# Reshaping a minibinder for an AraC family regulator

The target is an AraC family transcriptional regulator from an unclassified Halomonas, and its sequence here may be a single domain of the protein. The binding site combines helices and loops, with hydrophobic side chains lying among charged ones.

Target sequence: MQETCDRLMGQAQAATGASSSVYRILMELPGDFPSMEQVACTLNMTSQTLRRRLEAEGTTFQIIADEVRSTLAHEYLRTTKFSVLDIAILLGFSNSAGFRKALKRWTGMIPSQIRR

Starting minibinder, 93 residues: PSLAERQRMAQEMVERLERAETPEEVAEALKAFGKVQSQLPFTAKQFEAVARVLRRFVQDESLPPDIRAQARLLYRGTLFLLMRVRREEAAAQ

Predicted starting complex, target first:
């Protein structure tokens, strides 16, 4: 009985892939933006194992984290009136300058263009 | 608007979120909250109440996925603001 249940749970986990699981955790977990180590722990694996699985899928934790931060930044800019500094801090930047540079790199746009 | 008016608007927004039940009501309340969550003088207690409501929306599988995603975005922003307001209120004591 326990083996069958564990198998079904494992199959559901495998069907989503490691990169999809990381993306979901980063998009859905409240609070501060988690580290790779914290995400790996949530997925019941080591950081080394997570890194290897992501590489096998053609990506990295940093690539996924940047995609999530870009998506969240865009949503906050379009749907809220948070200051650029507040969005930067919320997404794990120490200041708005670093955030603006990253946003420009990710989207090709500055905050005012996204809020239009 | 005066401070008193903005405080009244904050309380009305909390109550609107608490009353919302249909998907349309939830969507409209979330849209309104998104415009004011960083602008009105919500207290820590008010943000705590908002957080409870938003968590309920996130977990409500009867709500459309796009509405639940919006609730999740605003929940994250609410927790961020709550931490800031708690520090401000503690410092004022």
């Amino acid at each position: 009985m326990q083996e069958t249940c564990d198998r079904l749970m494992g199959q559901a986990q495998a069907a989503t892939g490691a990169s999809s699981s990381v993306y979901r955790i980063l998009m859905e977990l409240p609070g501060d933006f988690p580290s790779m180590e914290q995400v790996a722990c949530t997925l019941n694996m080591t950081s080394q194992t997570l890194r290897r699985r992501l590489e096998a899928e053609g990506t990295t934790f940093q690539i996924i984290a940047d995609e999530v931060r870009s998506t969240l930044a865009h949503e906050y800019l379009r749907t809220t009136k948070f200051s650029v500094l507040d969005i930067a801090i919320l997404l794990g930047f120490s200041n708005s300058a670093g955030f603006r540079k990253a946003l420009k790199r990710w989207t090709g746009m500055i905050p005012s263009q996204i809020r239009r | 608007p005066s401070l008193a008016e903005r405080q009244r608007m904050a309380q009305e927004m909390v109550e609107r979120l608490e009353r919302a039940e249909t998907p349309e009501e939830v969507a409209e309340a979330l849209k309104a909250f998104g415009k004011v969550q960083s602008q009105l003088p919500f207290t820590a207690k008010q943000f705590e109440a908002v957080a409870r409501v938003l968590r309920r929306f996130v977990q409500d599988e009867s709500l459309p996925p796009d509405i639940r995603a919006q609730a999740r975005l605003l929940y994250r922003g609410t927790l961020f603001l709550l931490m800031r307001v708690r520090r401000e209120e503690a410092a004022a004591q």

Every structure and outcome below comes from a computational prediction, and none has been measured in the laboratory.

The starting binder meets the target with its helices 2 and 4. Helix 2 lies against the target loop carrying Lys81 and Phe82. Helix 4 covers more ground, reaching the target's Pro30 loop and the helical surfaces around its Tyr76 and Leu90. Each variant makes one replacement in the template, meaning the best binder design so far.

## 1. What does tryptophan in place of Phe57 do?

The variant comes out behind in the prediction. Phe57, in binder helix 3, has no regular contact with the target, yet with tryptophan the binder cannot be placed reliably. The larger ring may disturb the binder's own packing, but the interface offers no explanation. The starting design remains the template.

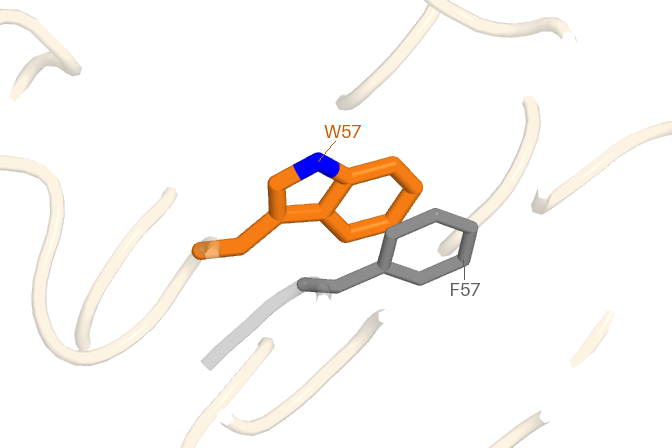
Tryptophan in place of Phe57, with the old side chain gray and the new one orange; target residues, blue in the close-ups, are too distant to appear here. The close-ups each come from a single predicted structure, whose polar contacts are dashed; the description keeps to bonds found in a majority of the models.

## 2. How does arginine in place of Gln37 fare?

It falls far behind the template. Gln37, in binder helix 2, rests against the target's Phe82, and with arginine the arrangement of the complex becomes uncertain. A long, positively charged side chain may be hard to accommodate at this aromatic contact, so glutamine stays.

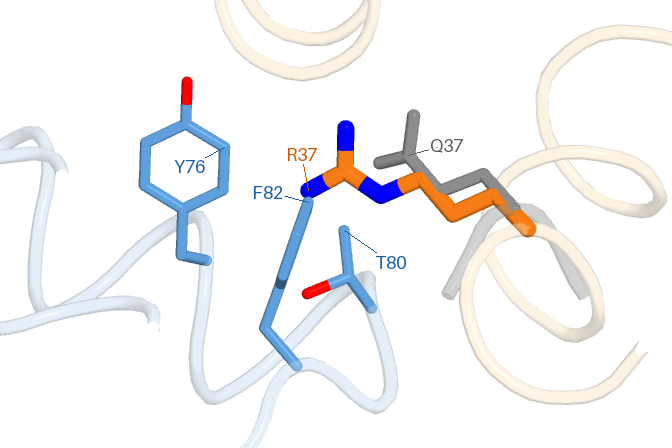
Arginine in place of Gln37, laid onto the template's pose beside target Tyr76, Thr80 and Phe82.

## 3. What follows from lysine in place of Gln59?

This variant comes out ahead in the prediction and becomes the template. Position 59 lies in binder helix 3, where neither glutamine nor lysine keeps a contact with the target. The contacts therefore do not explain the gain, although an effect on the binder's helix or overall charge is conceivable.

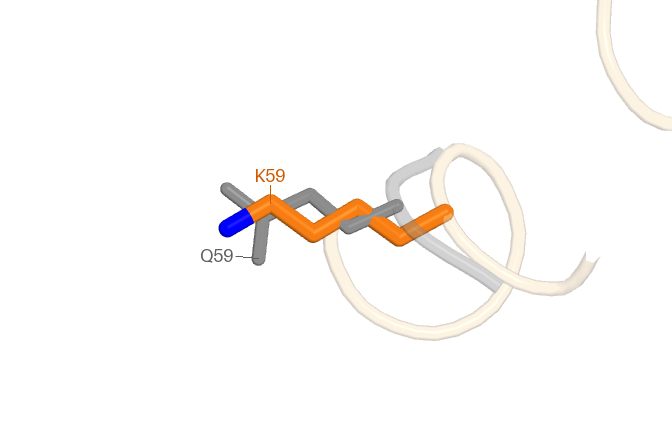
Lysine in place of Gln59, with no target residue near enough to be drawn.

## 4. What happens with leucine in place of Tyr75?

The prediction puts it far behind. Tyr75, in binder helix 4, lies against the target's Pro30, whereas leucine meets the target's Ile89 with the binder in a different pose. Aromatic rings stack well on proline, so losing that pairing may remove something that sets the binder's orientation. The template keeps tyrosine.

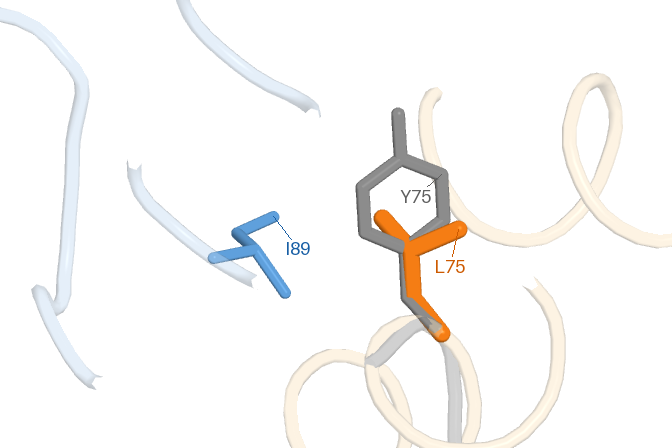
Leucine in place of Tyr75 near target Ile89, with the old binder laid onto the new pose.

## 5. How does methionine in place of Gln37 compare?

Methionine comes out ahead, and it joins Lys59 in the template. Both the old and the new side chain reach from binder helix 2 to the target's Phe82. Methionine is similar to glutamine in length and flexibility but ends in a nonpolar thioether, which probably suits the phenyl ring better than an amide or arginine's charged tip.

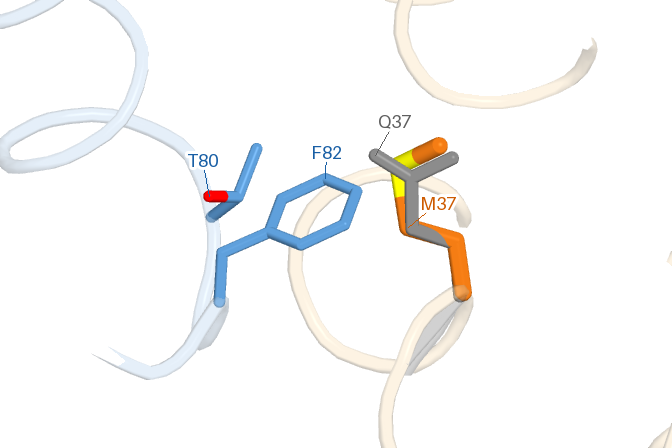
Methionine in place of Gln37, beside target Thr80 and Phe82.

## 6. What does leucine in place of Tyr75 do once the binder has Met37?

The variant lands far behind in the prediction and is dropped. Binder helix 4 gives up the ring that rests on the target's Pro30, and this time no dependable pose emerges. A large setback on two templates supports the inference that leucine's hydrophobicity cannot stand in for tyrosine's flat ring.

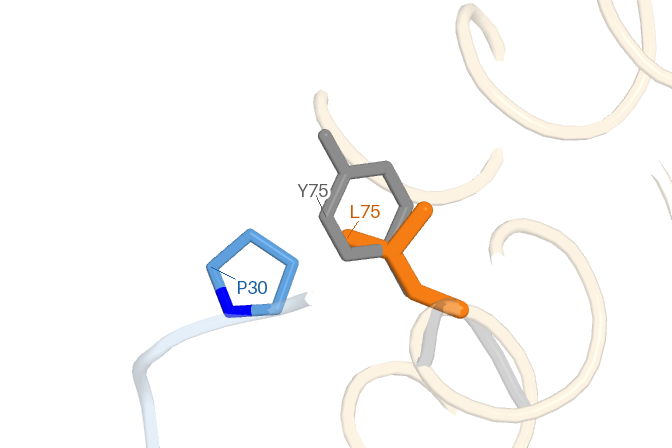
Leucine in place of Tyr75, laid onto the template's pose next to target Pro30.

## 7. What is the effect of isoleucine in place of Arg76?

It comes out behind, so arginine stays. From binder helix 4, Arg76 hydrogen-bonds to the backbone of the target's Leu26, Met27 and Leu29 and leans on its Leu90. Isoleucine only grazes the target's Met27, Leu29, Gly31, Tyr76 and Leu90, and binder Gln70 loses a contact it makes with target Thr79 in the template. The likely cause is that a short hydrocarbon side chain has neither arginine's reach nor its hydrogen-bond donors.

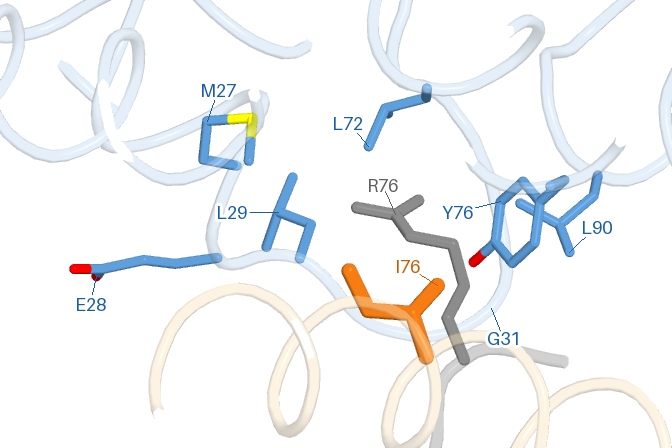
Isoleucine in place of Arg76, among target residues including Met27, Leu29, Tyr76 and Leu90.

## 8. Where does asparagine in place of Leu73 leave the design?

The design ends up far behind the template. Leu73, in binder helix 4, nestles against the target's Glu75 and Tyr76, and its backbone hydrogen-bonds to that tyrosine. With asparagine, the binder's placement is unreliable. A polar amide probably covers this surface poorly and is costly to take out of water. Leucine is retained.

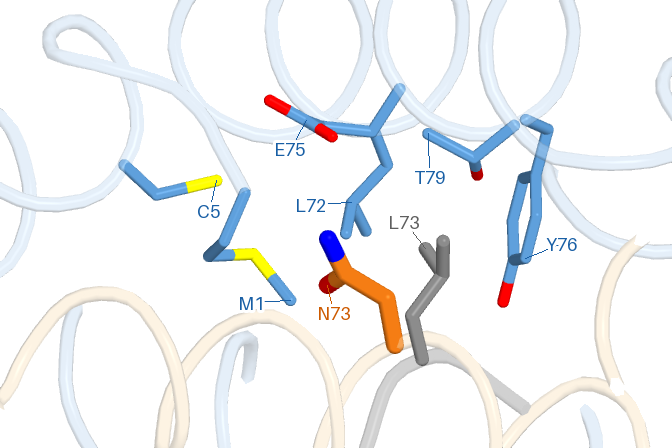
Asparagine in place of Leu73, with target residues including Leu72, Glu75, Tyr76 and Thr79.

## 9. How does tryptophan in place of Met37 fare?

Tryptophan trails far behind in the prediction. The contact between binder helix 2's methionine and the target's Phe82 gives way to an uncertain complex. With arginine also doing badly here, the position seems to have room for glutamine or methionine but not for a much larger group, even a hydrophobic one. Met37 stays.

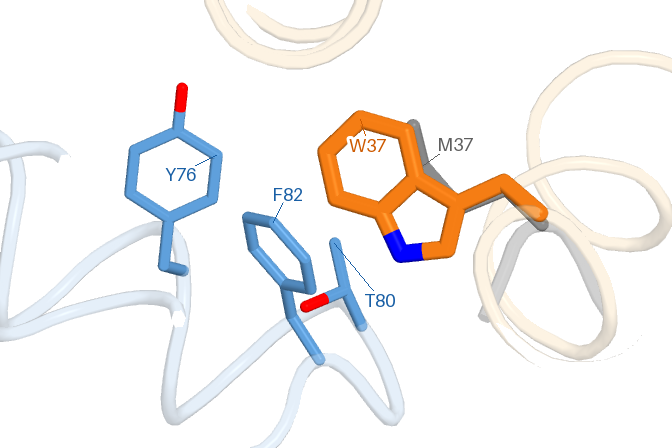
Tryptophan in place of Met37, beside target Tyr76, Thr80 and Phe82.

## 10. What comes of lysine in place of Met83?

The prediction puts this variant ahead, and Lys83 is carried forward. Methionine at this position in binder helix 4 has no lasting partner on the target, while lysine forms a salt bridge with Asp32 in a target loop. The gain plausibly comes from extending the interface with a pair of opposite charges.

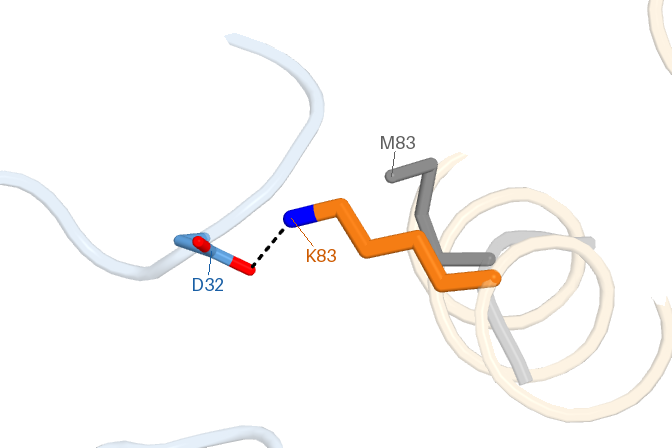
Lysine in place of Met83, next to target Asp32.

## 11. What happens with lysine in place of Gly77?

This replacement comes out far behind. Gly77, in binder helix 4, hydrogen-bonds through its backbone to the target's Tyr76, and with lysine the prediction finds no trustworthy pose. Having no side chain probably lets glycine bring the helix close to the target, where lysine would crowd it. The template keeps glycine.

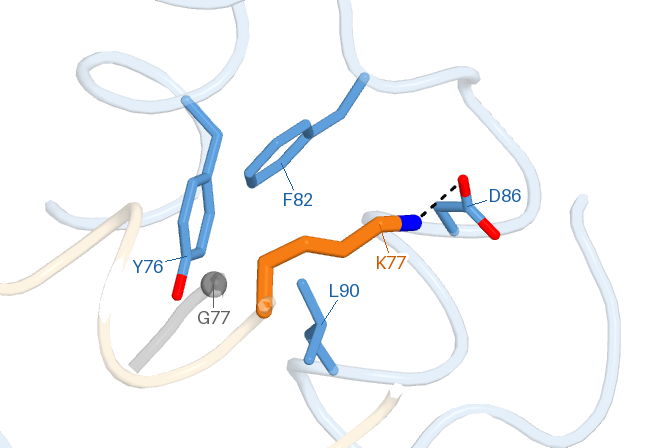
Lysine in place of Gly77, among target Tyr76, Phe82, Asp86 and Leu90.

## 12. How does isoleucine in place of Lys83 compare?

Isoleucine finishes far behind, and lysine stays. The salt bridge from binder helix 4 to the target's Asp32 disappears, with no consistent contact to replace it. That fits a role for the charge pair. Isoleucine's branching near the backbone may add to the cost, as it suits a helix less well than lysine or methionine does.

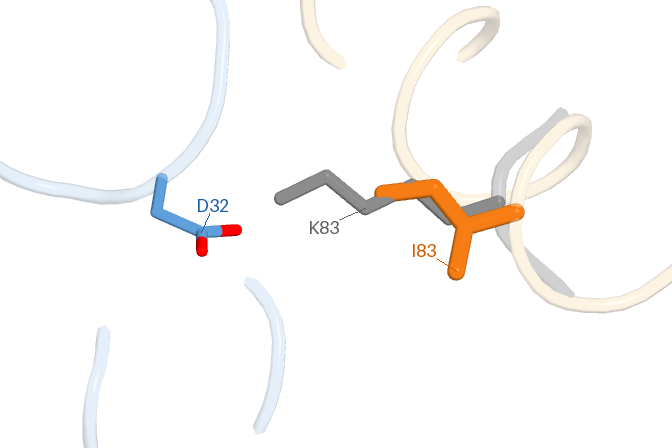
Isoleucine in place of Lys83, shown with target Asp32.

## 13. What does methionine in place of Leu74 change?

The variant comes out about level in the prediction. Leu74, in binder helix 4, only brushes the target's Thr80, and methionine settles against it more fully. Meanwhile, binder Gln70 loses its hydrogen bond and packing with target Thr79. The gain and loss may cancel, and the template is unchanged.

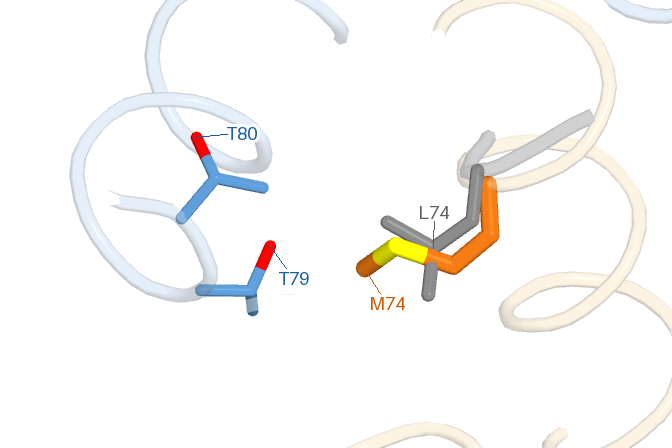
Methionine in place of Leu74, beside target Thr79 and Thr80.

## 14. What follows from valine in place of Arg76?

Valine falls behind in the prediction and is not kept. It touches the target's Leu29 from binder helix 4 but cannot reproduce arginine's hydrogen bonds to the target backbone. Binder Tyr75 also loses its contact with target Pro30. As with isoleucine, a short nonpolar group appears to be a poor substitute for a long hydrogen-bond donor.

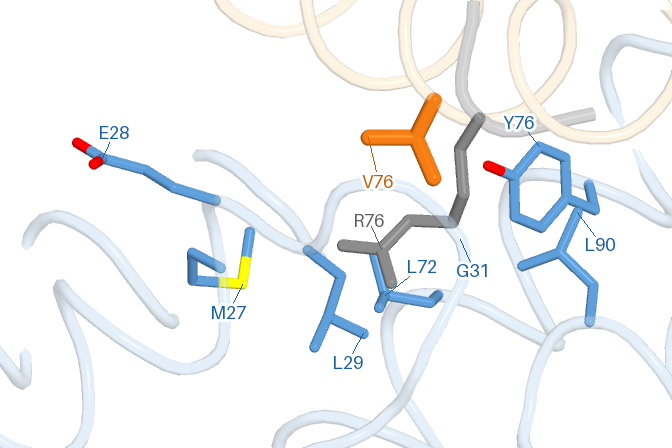
Valine in place of Arg76, among target residues including Met27, Leu29, Tyr76 and Leu90.

## 15. What is the effect of glutamate in place of Ser38?

Variant and template run roughly even, so serine stays. Ser38, in binder helix 2, hydrogen-bonds to the backbone of the target's Lys81 and Phe82 and sits against the latter. Glutamate keeps that packing but bonds to the backbone of target Ser83. Binder Gly34 also gains a backbone-to-backbone hydrogen bond with target Lys81, and binder Lys35 comes to rest against the same residue. Repulsion between the glutamate and the target's nearby Asp86 may offset these additions.

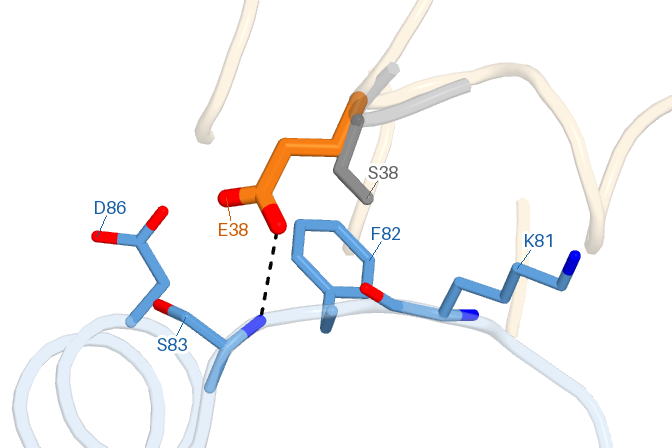
Glutamate in place of Ser38, with target Lys81, Phe82, Ser83 and Asp86.

## 16. How does glutamine in place of Leu74 fare?

The prediction is close to a tie, and leucine remains. Its light touch on the target's Thr80 is lost, and glutamine finds no regular partner. Since leucine, methionine and glutamine fare alike, this position in binder helix 4 seems to contribute little to predicted binding.

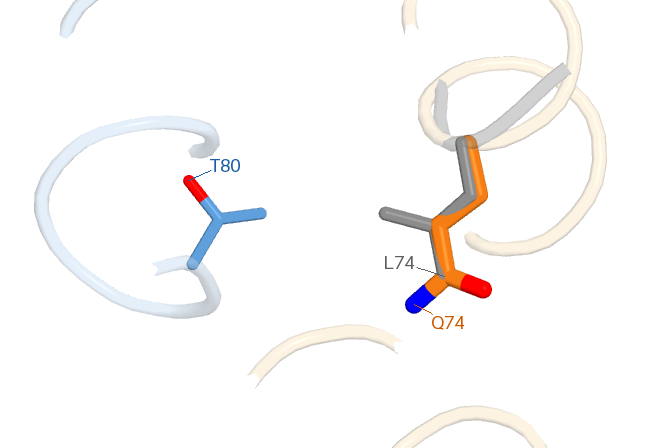
Glutamine in place of Leu74, near target Thr80.

## 17. What comes of lysine in place of Arg72?

Neither design comes out clearly ahead. Arg72, in binder helix 4, lies against the target's Glu28, and lysine turns that contact into a salt bridge. Both put a positive charge near the acid, which may be why the new bridge adds no clear benefit. The template retains arginine.

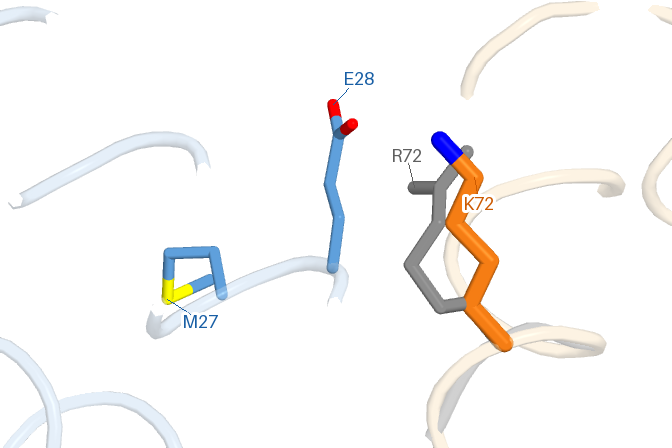
Lysine in place of Arg72, beside target Met27 and Glu28.

## 18. What does glutamate in place of Gln39 do?

It draws about level with the template and is not adopted. Gln39, in binder helix 2, lies along the target's Lys81 and hydrogen-bonds to its backbone. Glutamate keeps only the packing, and binder Ser38 loses its bond to the backbone of target Phe82. Despite the opposite charges, no salt bridge to the target lysine appears.

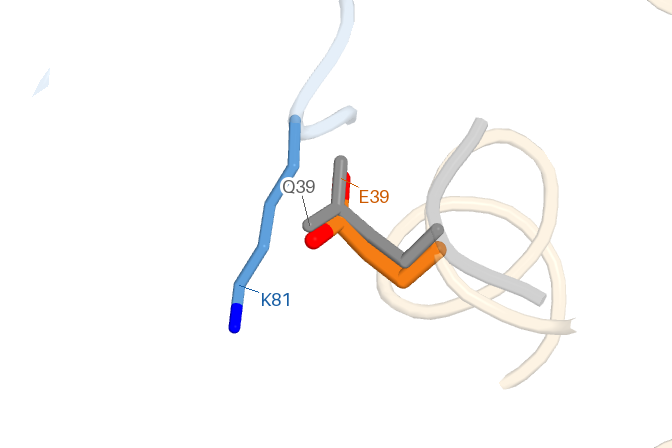
Glutamate in place of Gln39, next to target Lys81.

## 19. How does alanine in place of Gln39 compare?

Alanine comes out about even in the prediction, so glutamine stays. The small side chain loses contact with the target's Lys81, and binder Ser38 again gives up its bond to the backbone of target Phe82. Together with the glutamate variant, this suggests that these particular helix 2 contacts are dispensable.

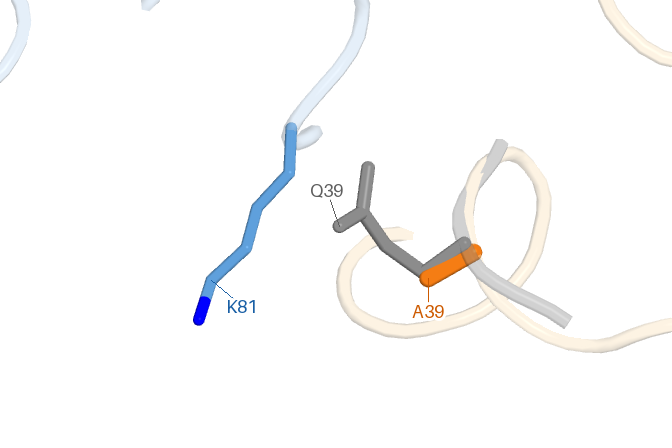
Alanine in place of Gln39, shown with target Lys81.

## What this target wants from a binder

The best design carries methionine in place of Gln37, lysine in place of Gln59 and lysine in place of Met83. It comes out far ahead of the starting design, and its interface is predicted with confidence.

Final sequence: PSLAERQRMAQEMVERLERAETPEEVAEALKAFGKVMSQLPFTAKQFEAVARVLRRFVKDESLPPDIRAQARLLYRGTLFLLKRVRREEAAAQ

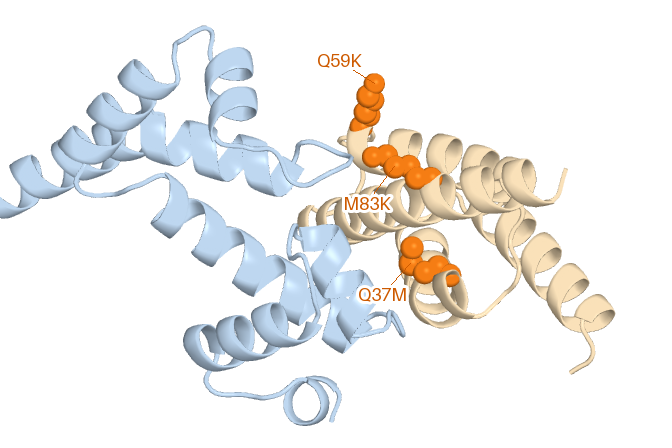
The whole final complex, with the target pale blue, the binder pale orange and the side chains that differ from the start as orange spheres.

The predictions favor an interface built mainly on binder helix 4. They prefer hydrophobic Leu73 and tiny Gly77 against the target's Tyr76, aromatic Tyr75 on the target's Pro30, long Arg76 donating hydrogen bonds to the target backbone, and positive Lys83 opposite the target's Asp32. In the modelled complex, binder Leu79, Phe80 and Leu81 add hydrophobic contacts, Gln70 bonds to target Thr79, and Arg84 pairs with target Asp86, though no variant replaces these residues.

On binder helix 2, the favored residue at position 37 is methionine, slender and nonpolar against the target's Phe82. Away from the interface, binder Lys59 is favored for reasons the contacts do not reveal. Binder positions 38, 39, 72 and 74 tolerate the replacements tried, and extra contacts there bring no clear advantage.

In the binder, the predictions argue against arginine or tryptophan at 37, tryptophan at 57, polar asparagine at 73, leucine at 75, short branched side chains at 76, a long side chain such as lysine at 77, and isoleucine at 83.